Researcher: The target is a YdhG-like domain-containing protein from Actinomycetes.

Target sequence: MGKPQTVDEYIGGFAGQGRELLEQVRALVLDAVPAASEAIKWGHPAWVHPSGTILFMVSGHTKHANVVFTPSTREAFDADLADFATGKGSVKLPYGRPVPGDLLRRMMAFRVREHEDDGVLWM

Starting minibinder sequence: SFERVLRRVEAELERELGERDPELVRRLAAEFRRSPEAAHAFYPSMLQGDDVAARAIERLERRVRQ

In silico complex, binder last:
């Protein structure tokens, strides 16, 4: 078994509630940012703007997934994220809990705007 | 630029390990200069919670101590 080369292969390595959550996040990105392309970056799903910059990533873990944005995007939603565990750019989504779709959609839109309007890169 | 990425990842290593194991910080920084892919791969782990960053550091530590 090699490393996953596609988001399908990556998600295929998960079962149960983990797979369900990853599929929900993937569907949300497709709806919110249809212009983004899917890729695997450093072993994890990434969504790439037509300009070539990474917009955000997802990582799946044993009991949760992280949706990873730029620090500036994550910080812009501090108040909305008060009830979530967060990292410098990430939001933790425990498996088996509802995906906060409207919040994530707003964060994805913010990330796209900060890149397109202000030139904010992934790194 | 890679130099900016390198400075960011090195600062994080110093913050996490600087007091506990300064020699490891120097070895990991050298590894990142030798392997830009390793530095780029580590950066997203820094953006996640402390448990993810810590596990990424542990993996790097095992590689450099071989």
């Amino acid at each position: 078994m090699g490393k996953p080369q596609t988001v399908d292969e990556y998600i295929g390595g998960f079962a149960g509630q983990g797979r369900e959550l990853l599929e929900q996040v993937r569907a949300l990105v497709l709806d919110a940012v249809p212009a983004a392309s899917e890729a695997i970056k450093w072993g994890h799903p990434a969504w790439v703007h037509p300009s070539g910059t990474i917009l955000f990533m997802v990582s799946g873990h044993t009991k949760h997934a992280n949706v990873v944005f730029t620090p500036s995007t994550r910080e812009a939603f501090d108040a909305d994220l008060a009830d979530f565990a967060t990292g410098k750019g990430s939001v933790k989504l425990p498996y088996g809990r509802p995906v906060p779709g409207d919040l994530l959609r707003r964060m994805m839109a913010f990330r796209v705007r900060e890149h397109e309007d202000d030139g904010v890169l992934w790194m | 630029s890679f130099e900016r990425v390198l400075r960011r990842v090195e600062a994080e290593l110093e913050r996490e390990l600087g007091e506990r194991d300064p020699e490891l910080v120097r070895r990991l920084a050298a590894e990142f200069r030798r392997s830009p892919e390793a530095a780029h791969a580590f950066y997203p782990s820094m953006l996640q919670g402390d448990d993810v960053a810590a596990r990424a550091i542990e993996r790097l530590e095992r590689r450099v101590r071989q």

Modeller: All structures and binding effects here are computed estimates that only experiments could confirm.

Researcher: What does Ala38Leu do in the binder's third helix?

Modeller: It ranks far worse than the starting design. Ala38 has no lasting contact with the target, yet with leucine there the binder has no reliably predicted placement. No lost contact at this position explains the result. The starting design remains the parent, meaning the best design so far, on which each new swap is made.

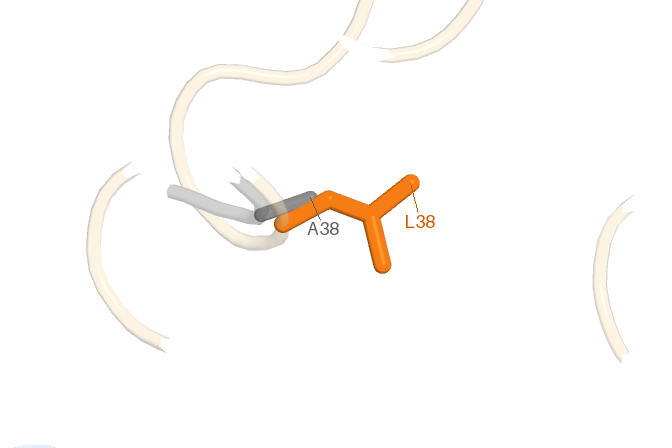
Ala38Leu overlaid on the parent's pose, with the old side chain gray and the new one orange; target residues, blue in close-ups, are too distant to appear here. These views use one predicted model apiece and draw its polar contacts as dashes; the discussion ignores those that don't recur across predictions.

Researcher: What about Ala41Phe, a turn further along that helix?

Modeller: Predicted affinity decreases sharply. The binder's Ala41 rests against target Trp42, whereas the phenylalanine design gives no trustworthy complex. A methyl group lets a helix lie very close to a tryptophan ring, so a likely reading is that the much larger side chain has no room. Alanine stays.

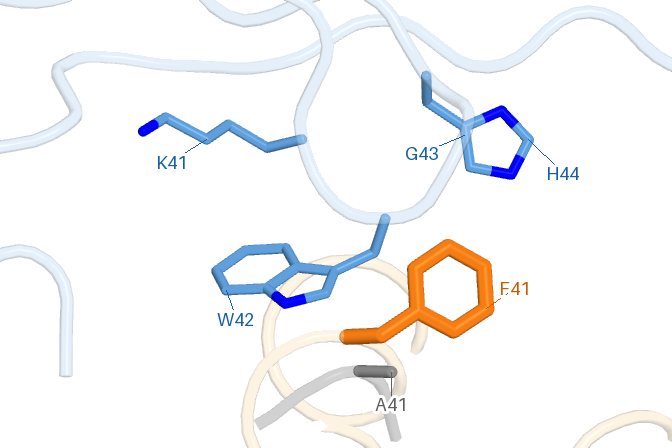
Ala41Phe overlaid on the parent's pose, with target Lys41, Trp42, Gly43 and His44.

Researcher: How does Ser45Ala fare, also in the third helix?

Modeller: It ranks about level with the parent and is not kept. Neither serine nor alanine engages the target steadily, so the hydroxyl seems dispensable. Elsewhere, binder Arg8 gains a hydrogen bond to the backbone of target Met123, without any evident benefit.

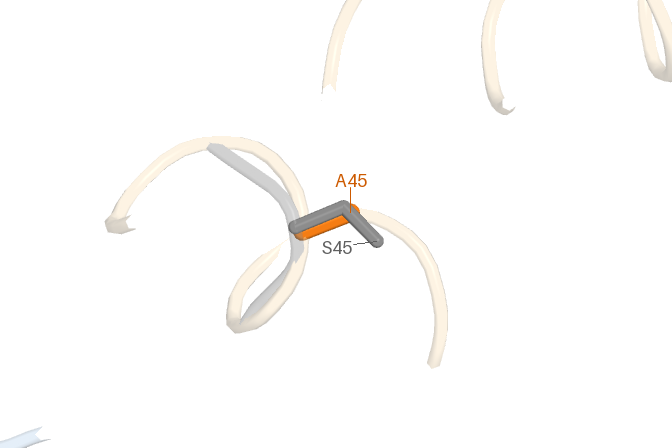
Ser45Ala, with no target residue near enough to show.

Researcher: And Glu16Gln, in the first helix?

Modeller: This swap is predicted to improve binding. The contacts do not say why, since neither residue has a stable partner on the target. Glutamine removes a negative charge while keeping nearly the same shape, which might alter the binder's internal or long-range electrostatics, but that is conjecture. Gln16 becomes part of the parent.

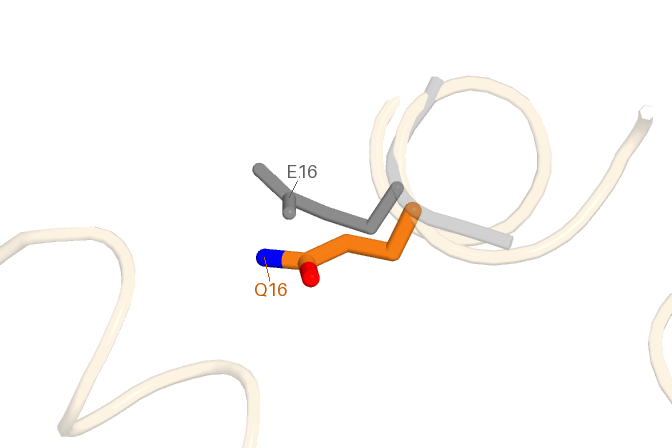
Glu16Gln, with no target residue within drawing distance.

Researcher: What happens with Val52Ala, in the fourth helix?

Modeller: The design is predicted to bind far worse. Binder Val52 only grazes target His61 and Asn66, but trimming it to alanine leaves the binding arrangement uncertain. Such light contact hardly accounts for so large an effect. The branched side chain may also support the binder's own packing beside the interface. The parent keeps valine.

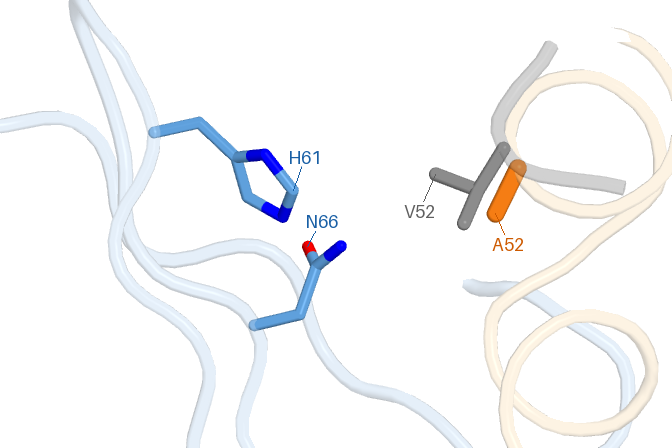
Val52Ala overlaid on the parent's pose, beside target His61 and Asn66.

Researcher: Back in the first helix, what does Val5Leu give?

Modeller: Predicted affinity increases, and Leu5 joins Gln16 in the parent. Both valine and leucine lie against Met123, the last residue of the target sequence. The partner is unchanged, so the gain may come from fit: leucine reaches further toward the flexible, nonpolar methionine side chain. It also generally suits a helix better than valine, which branches right next to the backbone.

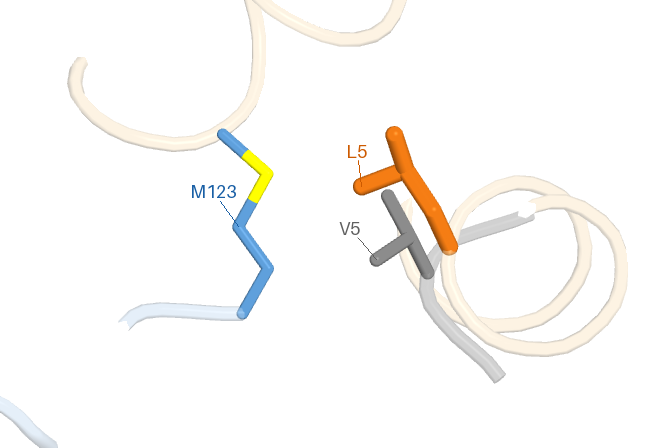
Val5Leu next to target Met123.

Researcher: How about Gln48His, at the end of the third helix?

Modeller: It ranks far worse and is dropped. In the parent, binder Gln48 hydrogen-bonds to target Ser59, His61 and Asn66 and nestles against Asn66, Val68 and Ser90. With histidine, no dependable bound structure emerges. Histidine can form hydrogen bonds too, but its rigid ring probably cannot put a donor and an acceptor where glutamine's flexible amide does.

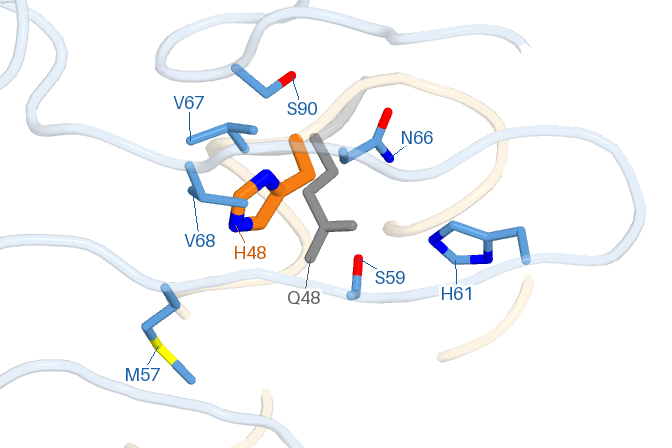
Gln48His overlaid on the parent's pose, among target residues including Ser59, His61, Asn66, Val68 and Ser90.

Researcher: And Gln48Thr at the same position?

Modeller: Predicted affinity is again far lower. The binder's position on the target becomes uncertain, so no contacts can be assigned to threonine. It is polar but short and branched, and its hydroxyl plausibly falls short of target Ser59, His61 and Asn66, which glutamine reaches. The parent is unchanged.

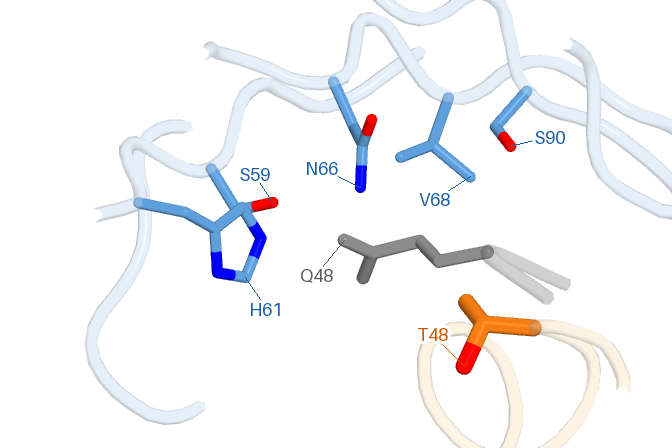
Gln48Thr overlaid on the parent's pose, with target Ser59, His61, Asn66, Val68 and Ser90.

Researcher: What does Gln48Arg do?

Modeller: It is predicted to impair binding severely, and it too leaves the complex poorly defined. Arginine has ample reach, but its tip is bulky, positively charged and limited to donating hydrogen bonds. Together with histidine and threonine, it suggests that polarity alone is not enough for this patch of the target, and that glutamine's size and bonding geometry matter. Gln48 stays.

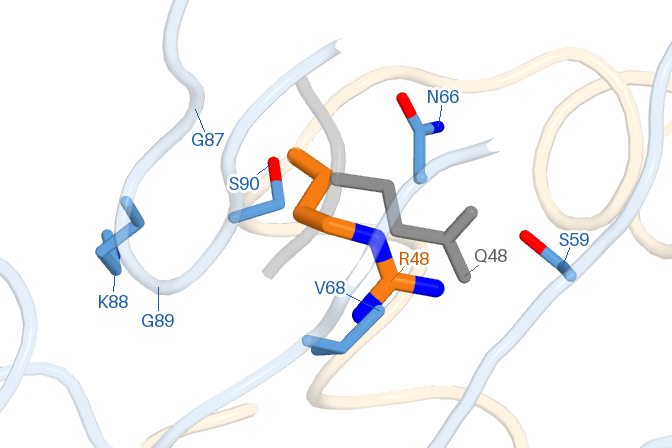
Gln48Arg overlaid on the parent's pose, with target Ser59, Asn66, Val68 and the stretch from Gly87 to Ser90.

Researcher: What about Pro44Phe, within the third helix?

Modeller: This design is predicted to bind far better. Binder Pro44 touches target Trp42 and Met57. Phenylalanine keeps those partners and extends to the target's His44, Ser59 and Val68, all on its strands. Nearby, binder Glu37 comes to rest on target Trp42, while binder Gln48 gains a backbone hydrogen bond to target Ser90 and loses its packing against Val68.

The aromatic ring appears to cover a stretch of the target's sheet that proline is too small to reach. Replacing proline also restores a backbone NH, which may steady the helix, and this swap cannot separate the two effects. The parent now carries Leu5, Gln16 and Phe44.

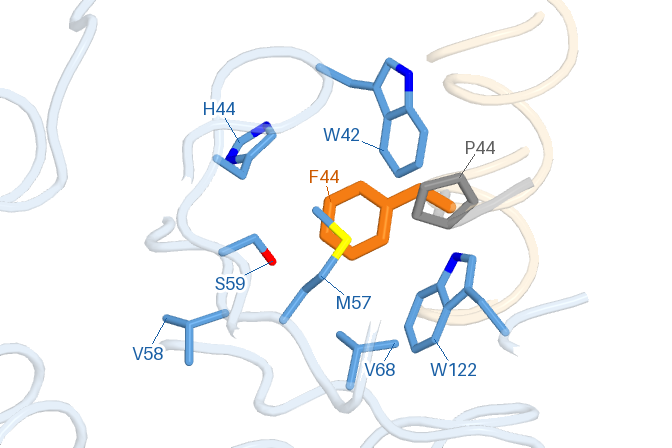
Pro44Phe among target residues including Trp42, His44, Met57, Ser59 and Val68.

Researcher: How does Glu37Tyr do, earlier in that helix?

Modeller: Predicted affinity is essentially unchanged. Tyrosine leans on target Trp42 just as glutamate does. Since an acidic side chain and an aromatic one serve about equally, this contact seems undemanding about chemistry. The parent retains Glu37.

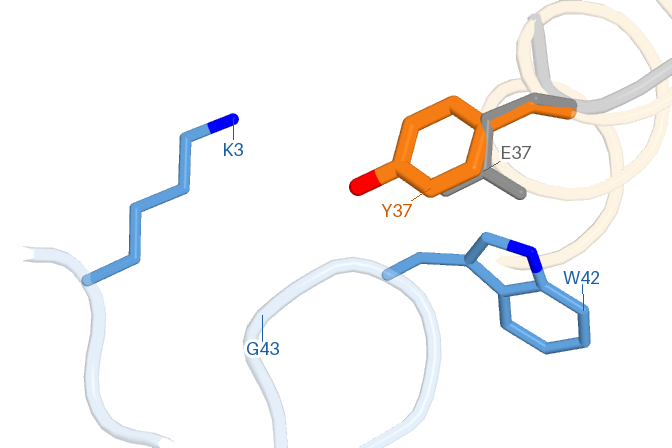
Glu37Tyr with target Lys3, Trp42 and Gly43.

Researcher: What does Gln48Leu do on this parent?

Modeller: It ranks worse and is set aside. Leucine keeps the backbone hydrogen bond to target Ser90 and sits against Asn66, but its hydrocarbon side chain cannot make glutamine's hydrogen bonds to Ser59, His61 and Asn66. Binder Ala41 and Phe44 also lose their packing with target Trp42. New contacts, from binder Arg8 to target Met123 and from binder Leu47 to target Gly89, apparently do not compensate.

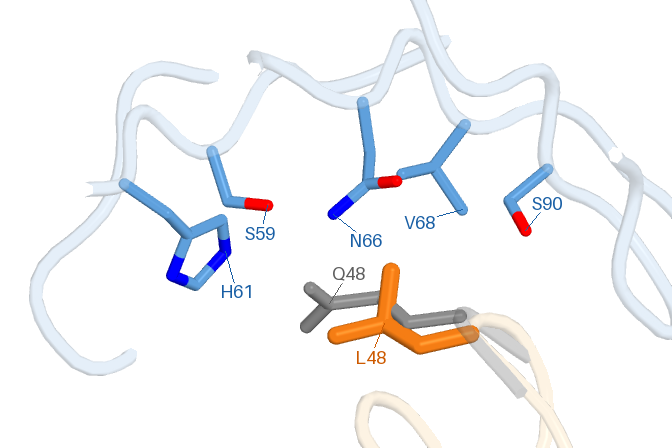
Gln48Leu with target Ser59, His61, Asn66, Val68 and Ser90.

Researcher: And His40Arg, in the third helix?

Modeller: It is predicted to bind about as well as the parent. Arginine lies against target Trp42 and Met123, as histidine does, so the ring does not seem essential. Binder Glu37 slips off target Trp42 and binder Phe44 off target Ser59, at little apparent cost. His40 is retained.

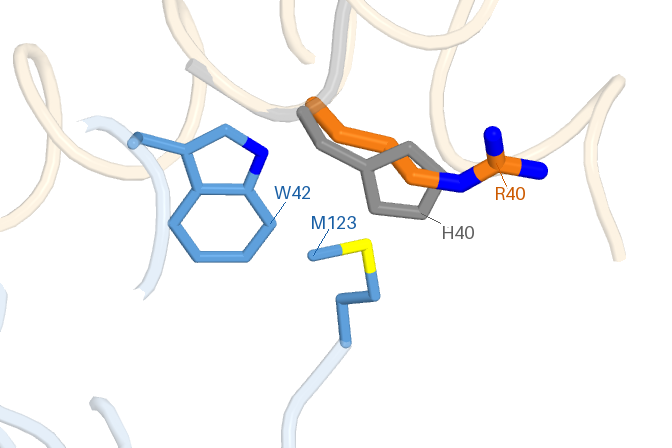
His40Arg beside target Trp42 and Met123.

Researcher: What about Gly49Ser, in the loop after that helix?

Modeller: The ranking hardly moves, so glycine stays. Binder Gly49 just brushes target Gly87, and serine finds no consistent partner. Around target Lys88, binder Glu12 gains a salt bridge, binder Arg15 brings a like charge close, and binder Leu47 loses its packing. Binder Gln48 also regains contact with target Val68. These shifts may roughly cancel.

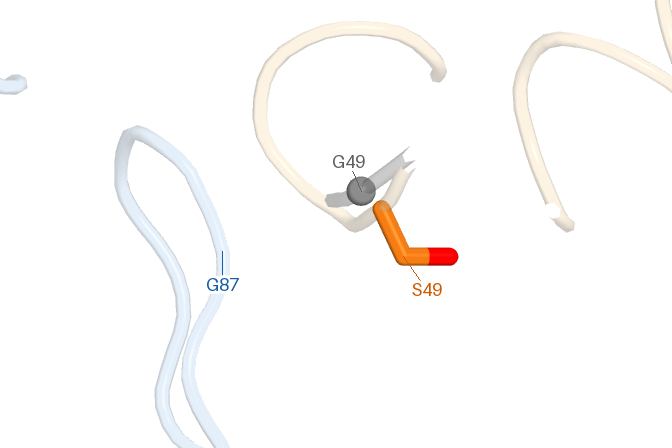
Gly49Ser near target Gly87.

Researcher: How does Ser45Ala fare on the current parent?

Modeller: Once again, predicted binding stays about the same. Neither side chain holds a contact with the target. The matching result on two different parents supports the idea that the serine hydroxyl contributes little, but alanine offers no advantage and is not adopted.

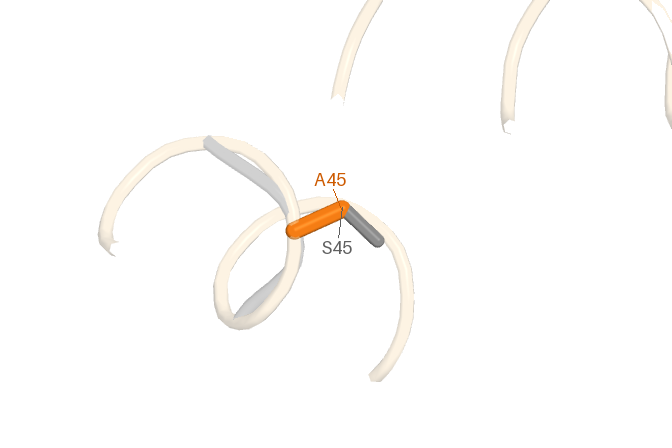
Ser45Ala on the current parent, with no target residue close enough to draw.

Researcher: And Ala38Leu on the current parent?

Modeller: This time it ranks about even, though it is not carried forward. Neither residue makes steady contact with the target. The same swap ranks far worse on the starting design, so leucine's effect depends on the rest of the sequence. Perhaps the present interface absorbs a disturbance that the earlier one cannot, although no design isolates which of the retained swaps provides that tolerance.

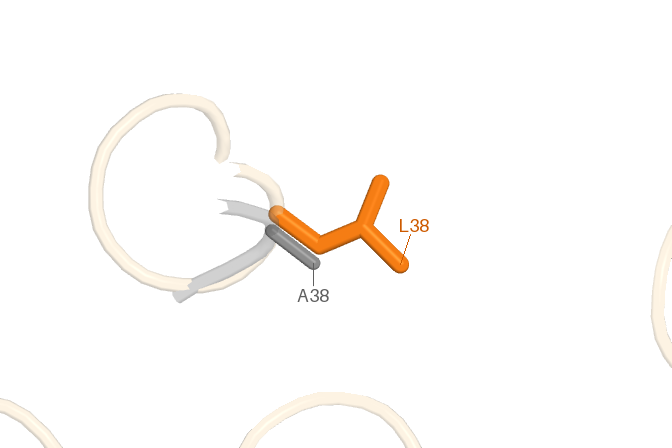
Ala38Leu on the current parent, with no target residue in range.

Researcher: What does His40Glu do?

Modeller: It makes no appreciable difference to predicted affinity. Glutamate keeps histidine's contacts with target Trp42 and Met123, while binder Phe44 loses touch with target Ser59. Histidine, arginine and glutamate all fare alike, which suggests that this position supplies packing surface and that its charge matters little. The parent keeps histidine.

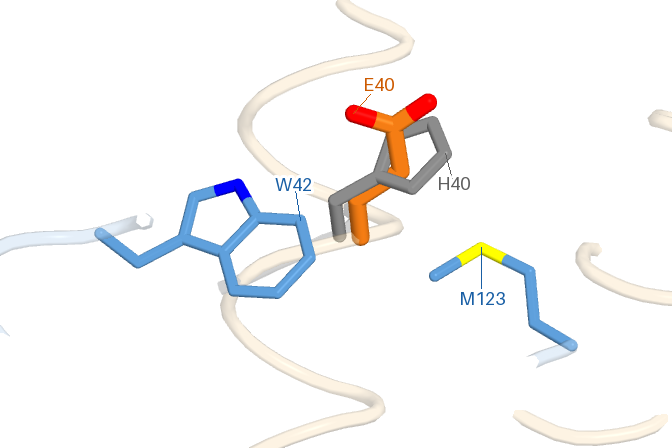
His40Glu beside target Trp42 and Met123.

Researcher: How about Gln48Ile?

Modeller: Predicted affinity is lower, and glutamine stays. Isoleucine preserves the backbone hydrogen bond to target Ser90, which needs no particular side chain, but gives up the bonds to Ser59, His61 and Asn66. As with leucine, leaving those polar groups without their partner is the likely cost. The drop is smaller than with histidine, threonine or arginine, but those swaps are on the parent with Pro44, so this does not show that nonpolar replacements suit the site better.

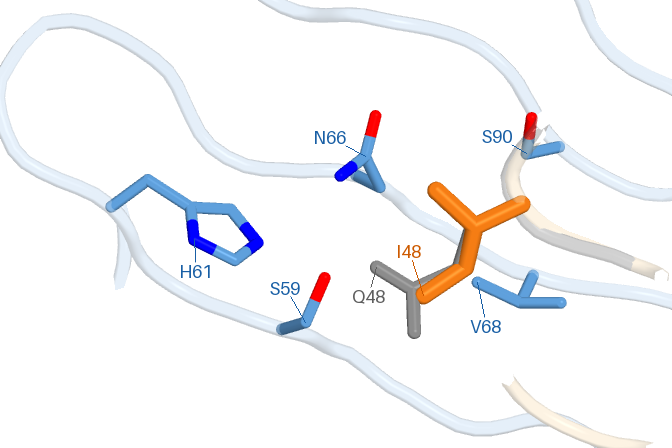
Gln48Ile with target Ser59, His61, Asn66, Val68 and Ser90.

Researcher: What happens with Gly49His, in the loop?

Modeller: The swap is predicted to impair binding and is not kept. Where glycine only skims target Gly87, histidine hydrogen-bonds to target Asn66 and presses against Thr86 and Lys92. Binder Gln48 also picks up contact with target Val68. These added contacts do not explain the decline. Since serine is tolerated, losing glycine is unlikely to be the whole cause; accommodating or desolvating the larger ring may cost more than its contacts return.

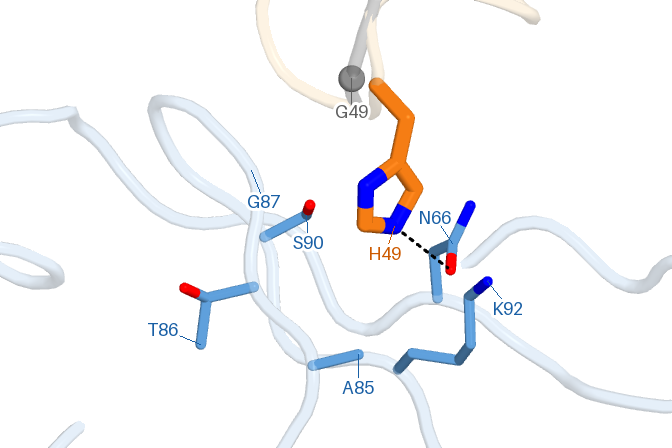
Gly49His among target residues including Asn66, Thr86, Gly87 and Lys92.

Researcher: Which design is best overall?

Modeller: The one combining Val5Leu, Glu16Gln and Pro44Phe. It ranks far better than the starting design, and its interface is predicted with confidence.

Its sequence: SFERLLRRVEAELERQLGERDPELVRRLAAEFRRSPEAAHAFYFSMLQGDDVAARAIERLERRVRQ

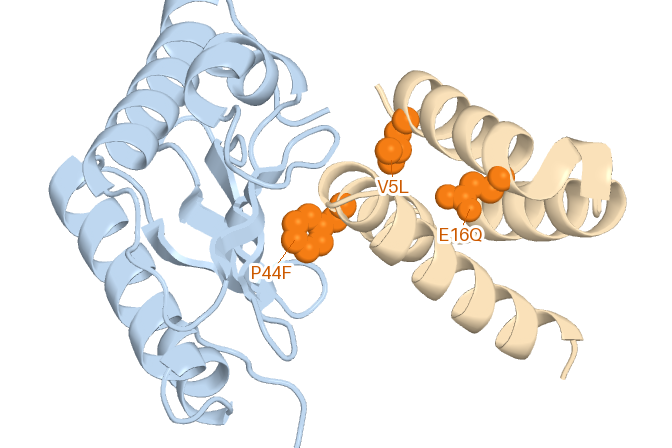
The whole final complex, with the target pale blue, the binder pale orange and the side chains of Leu5, Gln16 and Phe44 as orange spheres.

Researcher: So what does this target want from a binder?

Modeller: The predictions favor an interface carried by the binder's third helix, with nonpolar packing beside closely matched hydrogen bonds. At position 44 they favor phenylalanine, whose ring spans target Trp42, His44, Met57, Ser59 and Val68. At position 48 they favor glutamine over every alternative tried, with its amide bonding to target Ser59, His61 and Asn66. Binder Leu47 fits against target Val68, Pro71, Lys88 and Trp122 and bonds through its backbone to the loop from Lys88 to Ser90. It looks central, although no swap tests it.

Around that core, the predictions favor a small alanine at binder position 41 against target Trp42, and leucine at position 5 against target Met123, which binder Tyr43 also contacts. They prefer glutamine to glutamate at binder position 16 and valine to alanine at 52, for reasons the contacts leave open. Binder positions 37, 40 and 45 tolerate the swaps tried, while 38 accepts leucine only on the later parent.

The changes they disfavor are a bulky ring at 41, replacing the glutamine at 48, histidine in place of a small residue at 49, and trimming Val52.